Student: The target is an AraC family ligand binding domain-containing protein from Actinomycetes.

Target sequence: MFQALKVSDEMRPVLTAMLDALGEPPQVLTTDSPHPLVVHRIMGQITFVAAGTGLASLAGQAVELNPGDLFIMSPNCEHAFRCQRDALELRHWHWPQSLLQTDRIVLVEAFDIEAPR

Starting binder: MKLLAPWEKQAKEAIKEYKKAKKSGDKKKAKKALKNAVRKVKRYLEAGELLHSIHEIMGPPMDDVKEEVDEFLSKKEKYKKIRDELKELRKQ

The two are predicted to dock like this:
């Protein structure tokens, strides 16, 4: 399950500062970047689109990625991200962060986001 | 970790600067400080609501966030009243 929100221009710097304090590095995707379908069994995740455009699959639903988009994903929400062109900058926060290296399952290594379900 | 503390600190500082400017009698400075205080209180409330929303949508408990969300919720109505009072003063 996921919920989508739009972050106002005024709040984008606030959210970015909070994410910086959390210490997870930005993810920058290009058109050549892999787009695996991933799931976390225990962790929740937010993903904020800081710059660029792209496409996501969130819980099997194709979703456009535009700057200011914020997605809040419960555990077991399958997700994949693909850059549309040039670069897509994503900011993530996982919790608990102690599981970042162990609670990640790649379901499909090259996932076709545009395929309907 | 205290994700909301910087924003609450800025809100408190902005309120103090408004009260100081108002007491000084400098109406132009007080009006500018009032606008800033409204903005900073609103920003704190929005940041807290965002963190609260993330916590509410999540499945399992988030131990490192729960305490901070509870603390925000205990202060939320106070800051909403302050925001609304400052907005009314800004109209004058």
């Amino acid at each position: 399950m996921f919920q989508a929100l739009k972050v106002s221009d005024e709040m984008r710097p606030v959210l970015t500062a909070m994410l910086d304090a959390l210490g997870e590095p930005p993810q920058v995707l290009t058109t050549d970047s892999p787009h695996p379908l991933v799931v976390h069994r225990i962790m929740g995740q937010i993903t904020f689109v800081a710059a660029g455009t792209g496409l996501a699959s969130l819980a099997g639903q194709a979703v456009e990625l535009n700057p200011g988009d914020l997605f809040i994903m419960s555990p077991n929400c399958e997700h994949a991200f693909r850059c549309q062109r040039d670069a897509l900058e994503l900011r993530h926060w996982h919790w608990p962060q102690s599981l970042l290296q162990t609670d990640r399952i790649v379901l499909v290594e090259a996932f076709d986001i545009e395929a309907p379900r | 970790m205290k994700l909301l503390a910087p924003w609450e600190k800025q809100a408190k500082e902005a309120i103090k600067e408004y009260k100081k400017a108002k007491k000084s009698g400098d109406k132009k400075k007080a009006k500018k400080a009032l606008k800033n205080a409204v903005r900073k209180v609103k920003r704190y409330l929005e940041a807290g609501e965002l963190l609260h929303s993330i916590h509410e949508i999540m499945g399992p408990p988030m131990d490192d966030v729960k305490e901070e969300v509870d603390e925000f919720l205990s202060k939320k109505e106070k800051y909403k009243k302050i925001r609304d009072e400052l907005k009314e003063l800004r109209k004058q």

All structures and binding outcomes here are predicted from models of the complex, not measured.

The first trial changes the binder with R43N and M58L. What happens?

Tutor: The modelled interface deteriorates sharply, so the starting design remains the reference, the best design so far. On the binder's second helix, R43 originally lies against target V14, and M58 against target G44 and W95. The variant has no reliable placement, leaving its new contacts unknown and neither change singled out.

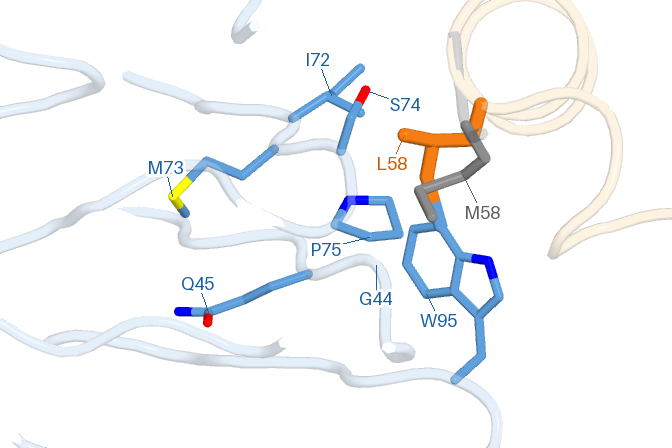
M58L near target G44, I72, S74 and W95, with the old side chain gray, the new one orange and target residues blue. In every panel, a dashed line is a polar contact in that particular model; the text counts only contacts that most of the models share.

Student: What about W7V with I54D?

Tutor: The modelled interface deteriorates severely. W7, on the binder's first helix, covers target V14 and A17, while binder I54 sits against target I46, I72 and W93. No dependable pose emerges afterward. Valine probably covers too little surface, and aspartate would bring a charge among nonpolar side chains.

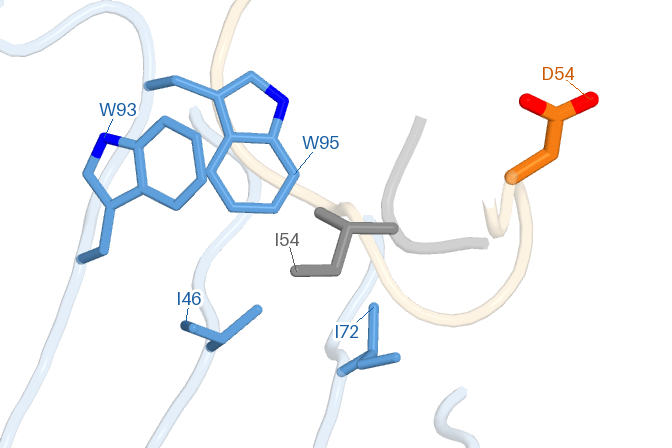
I54D laid onto the reference pose, beside target I46, I72, W93 and W95.

Student: And R43K with L51A?

Tutor: Again there is a large deterioration, with no trustworthy pose. Lysine preserves the charge of binder R43, which touches target V14, but alanine removes most of the side chain that binder L51 rests on target W93. Lost hydrophobic packing is plausible, though the lysine may also matter.

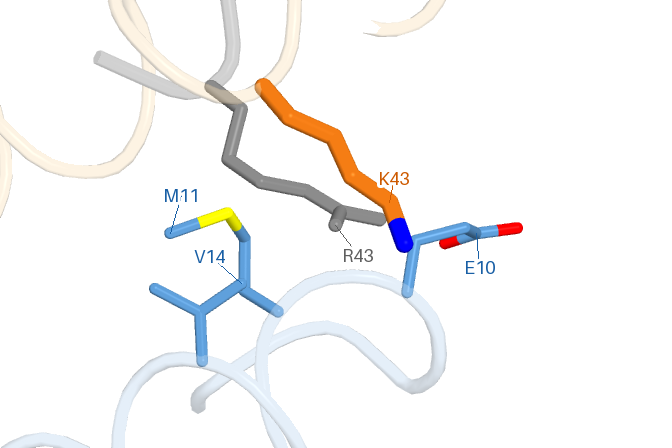
R43K beside target E10, M11 and V14.

Student: How do E46F and M58L fare?

Tutor: The modelled interface improves greatly, and both changes enter the reference. Binder E46 touches target M11 but holds a negative charge near target E10. Phenylalanine removes that likely repulsion and meets target V7, M11 and V14. Binder L58 keeps target G44 and trades W95 for I72 and S74.

Elsewhere, binder K42 gains a salt bridge to target E10 and contact with M11, and binder W7 reaches target M18, while binder M1 and V65 leave target L22 and W93, respectively. The chemistry points toward F46, but neither change is tested alone.

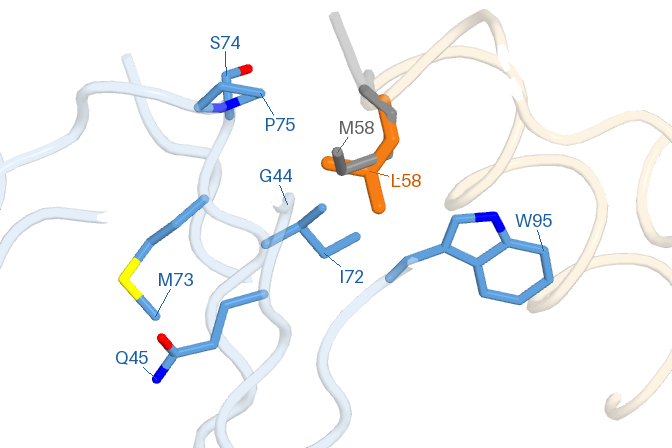
M58L among target G44, I72, S74 and W95.

Student: What follows from L3F and F46A?

Tutor: A steep deterioration of the modelled interface. Binder A46 retains only target M11, losing V7 and V14, and the salt bridge from binder K42 disappears. In the binder's opening loop, L3 rests on target L22 and W93, whereas F3 merely grazes target W95. Both sites lose packing, although one side chain grows.

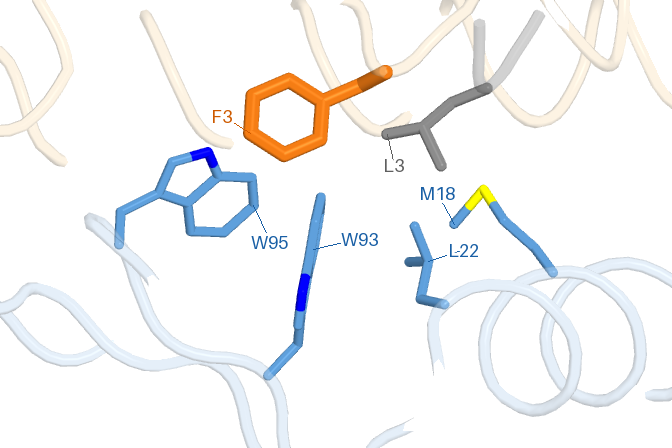
L3F near target M18, L22, W93 and W95.

Student: What do I54L and P61R do?

Tutor: The modelled interface deteriorates markedly. Binder L54 still meets target I46, I72 and W93, and binder loop position 61 goes from brushing target W95 to lying against P75 and W95. Binder K42 loses target M11, but the contacts hardly explain so large a decline.

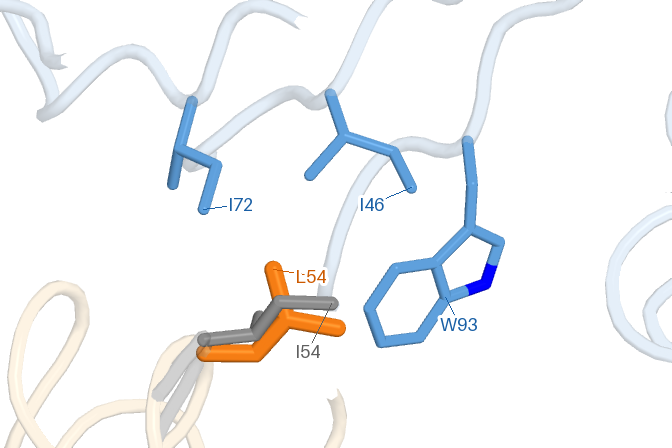
I54L against target I46, I72 and W93.

Student: How about L3V with L50F?

Tutor: Here the modelled interface deteriorates heavily. The shorter binder V3 loses target W93 and only skims M18 and L22. Binder position 50, previously just within reach of target L15 and L70, now presses against both, plus M18 and I46. Either that packing cannot offset the loop's loss, or the ring fits poorly.

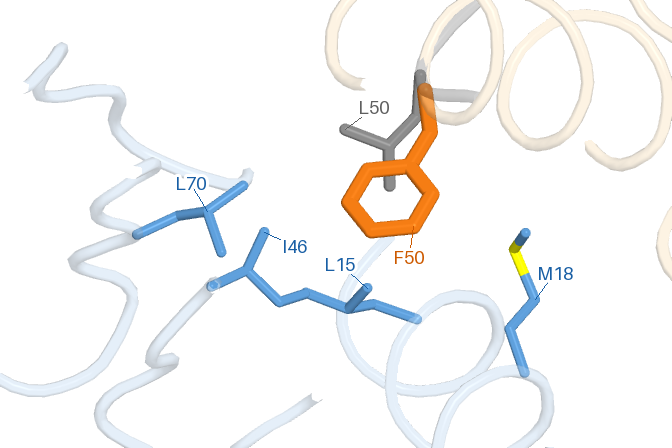
L50F among target L15, M18, I46 and L70.

Student: And R43W together with I57N?

Tutor: The modelled interface deteriorates drastically, and the binder's placement becomes uncertain. In the reference, binder R43 touches target V14, and binder I57 touches target Q3 and I72. Tryptophan may be too bulky for the first site, or asparagine too polar for the second.

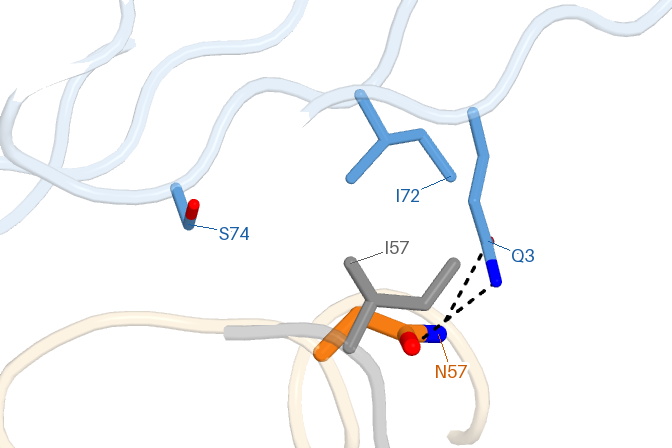
I57N beside target Q3, I72 and S74.

Student: What happens with L3V and D64E?

Tutor: The modelled interface deteriorates. Binder V3 gives up target L22 and W93 for a faint touch on M18. On the binder's third helix, the longer E64 settles against target W95, which aspartate scarcely reaches, and binder L50 gains target M18. Losing the leucine's reach at position 3 seems the likelier cost.

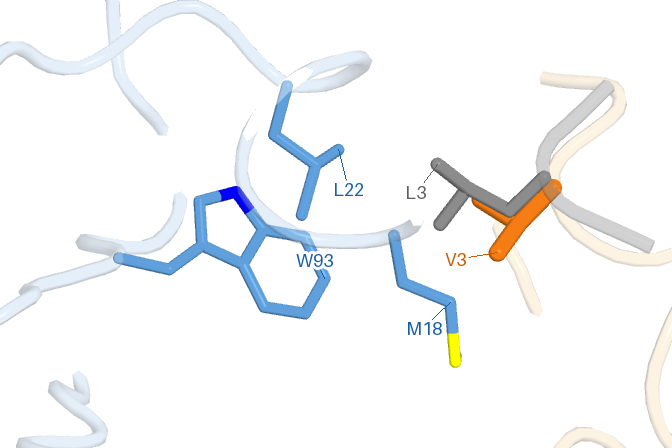
L3V near target M18, L22 and W93.

Student: What comes of L4D and F46R?

Tutor: The modelled interface deteriorates badly, with no credible pose. Binder L4 has only marginal contact with target M18, but binder F46 covers target V7, M11 and V14. Arginine might seem a partner for nearby target E10, yet this patch probably prefers a nonpolar ring. The new aspartate could also contribute.

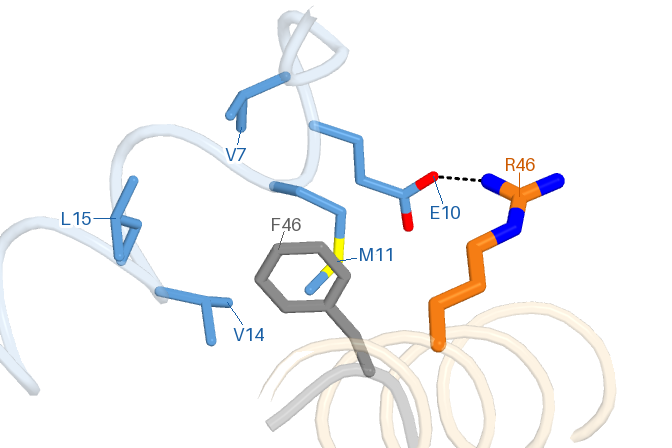
F46R beside target V7, E10, M11, V14 and L15.

Student: And I54E with V65E?

Tutor: This pair makes the modelled interface deteriorate substantially. Binder E54 keeps target I72 and W93 but exchanges I46 for W95. Binder position 65 adds target W93 to W95, while binder F46 and L50 gain target L15 and M18, respectively. The cost of stripping water from two carboxylates against nonpolar surface probably outweighs these gains.

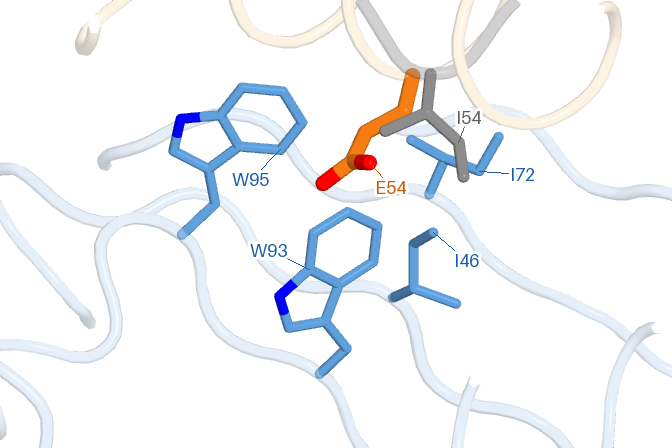
I54E among target I46, I72, W93 and W95.

Student: How do I57V and L58S turn out?

Tutor: The modelled interface improves, and this variant becomes the reference. Binder V57 keeps target Q3 and I72 and adds S74. Binder S58 gives up leucine's contacts with target G44, I72 and S74, instead touching W95 and hydrogen bonding to it. A small hydroxyl-bearing side chain may suit this end of the helix because it finds a polar partner, though the two changes cannot be separated.

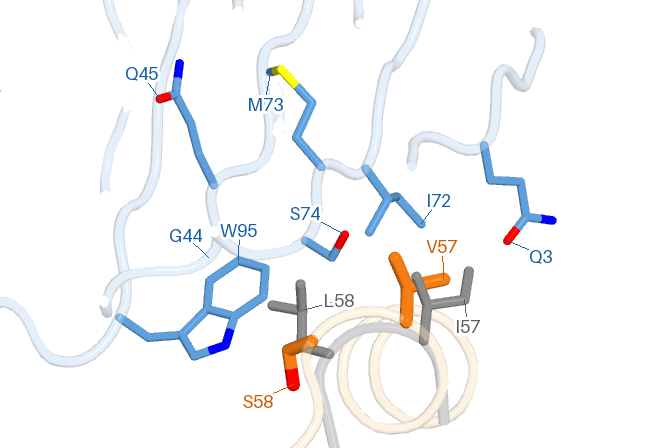
I57V and L58S near target Q3, G44, I72, S74 and W95.

Student: What about I54L with P60V?

Tutor: The modelled interface deteriorates strongly. In this reference, binder I54 contacts target I46, I72, W93 and W95, but leucine keeps only I46 and W93. Binder loop position 60 makes no lasting contact before or after, and binder L50 gains target M18. Leucine's different branching may fit less well, although replacing proline could also loosen the loop.

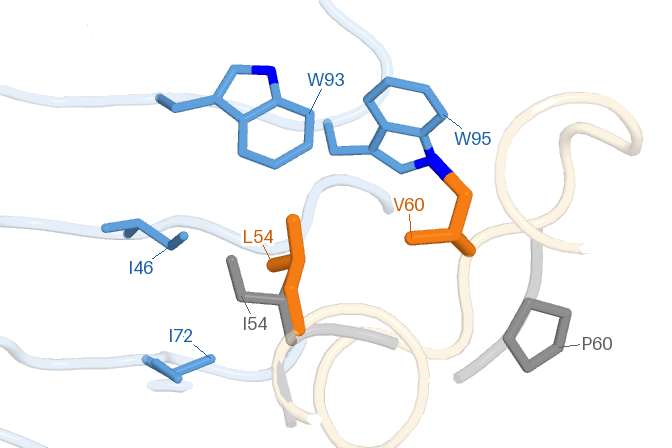
I54L and P60V, with target I46, I72, W93 and W95.

Student: And F46A with S53E?

Tutor: A major deterioration of the modelled interface follows. Binder A46 keeps target M11 but loses V14. Binder K42 also loses target E10 and M11, and binder A47 loses target M18, just as with the earlier F46A. Binder position 53 goes from grazing target Q3 and I72 to hydrogen bonding with Q3 and touching L5. That apparently cannot compensate, even with extra packing from binder L3 and L50.

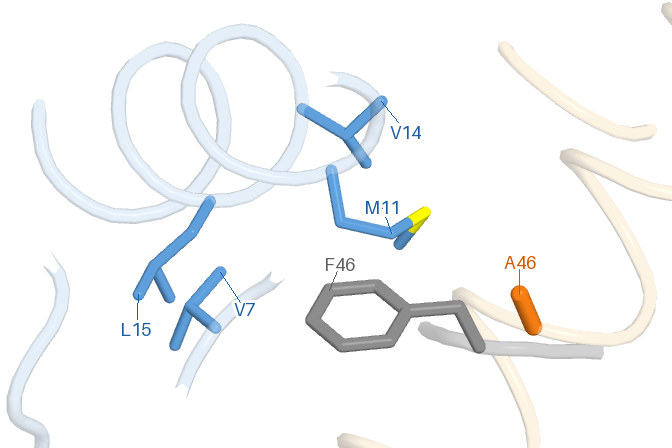
F46A beside target V7, M11, V14 and L15.

Student: What if S53E accompanies I54L?

Tutor: The modelled interface deteriorates sharply. This time binder E53 only brushes target Q3, without the hydrogen bond, while binder L54 again loses target I72 and W95. I54L fares poorly with each of its partners, suggesting that shape matters here as well as hydrophobicity.

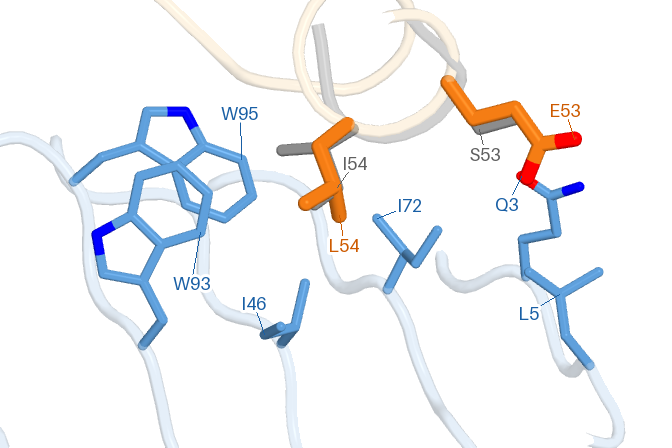
S53E and I54L near target Q3, L5, I46, I72, W93 and W95.

Student: How do R43Q and P60V fare?

Tutor: The modelled interface is essentially unchanged, so the reference stays. Binder Q43 preserves arginine's contact with target V14 and adds M11. Binder position 60, previously without a stable partner, meets target P75, and binder F46 regains target V7. Neither the charge at 43 nor the proline seems essential, which points toward I54L as the problem in its pairing with P60V.

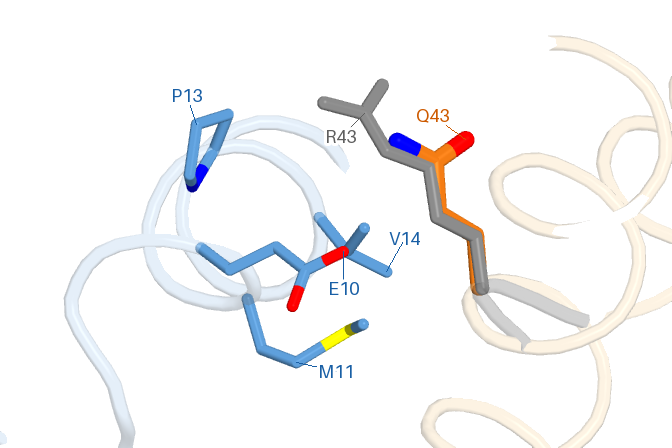
R43Q beside target E10, M11, P13 and V14.

Student: Which design is best overall?

Tutor: The one carrying E46F, I57V and M58S, the last reached by way of leucine. Its modelled interface improves greatly on the start and is predicted with confidence.

Final binder: MKLLAPWEKQAKEAIKEYKKAKKSGDKKKAKKALKNAVRKVKRYLFAGELLHSIHEVSGPPMDDVKEEVDEFLSKKEKYKKIRDELKELRKQ

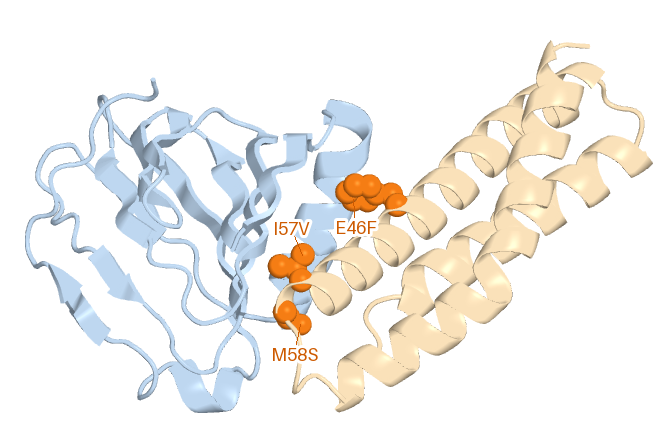
The whole final complex, with the target pale blue, the binder pale orange and side chains that differ from the start as orange spheres.

Student: What does this target want from a binder?

Tutor: The predictions favor well-fitted hydrophobic packing on two patches, though paired changes make each preference an inference. Against the target's helical M11 and V14, they favor an aromatic ring at binder position 46, with binder K42 pairing with target E10 and binder W7 covering target V14 and A17. Binder position 43 appears to accept arginine or glutamine.

Against the target's strand residues I46, I72, W93 and W95, they favor isoleucine at binder position 54, supported by leucine at 51. At the edges, they favor binder L3 reaching target L22, binder V57 against target I72, and binder S58 hydrogen bonding to target W95.

They argue against charge at binder positions 46 and 54, leucine at 54, phenylalanine at 3, and smaller side chains at 3, 7, 46 or 51. Extra contacts elsewhere are not expected to make up for losing these anchors.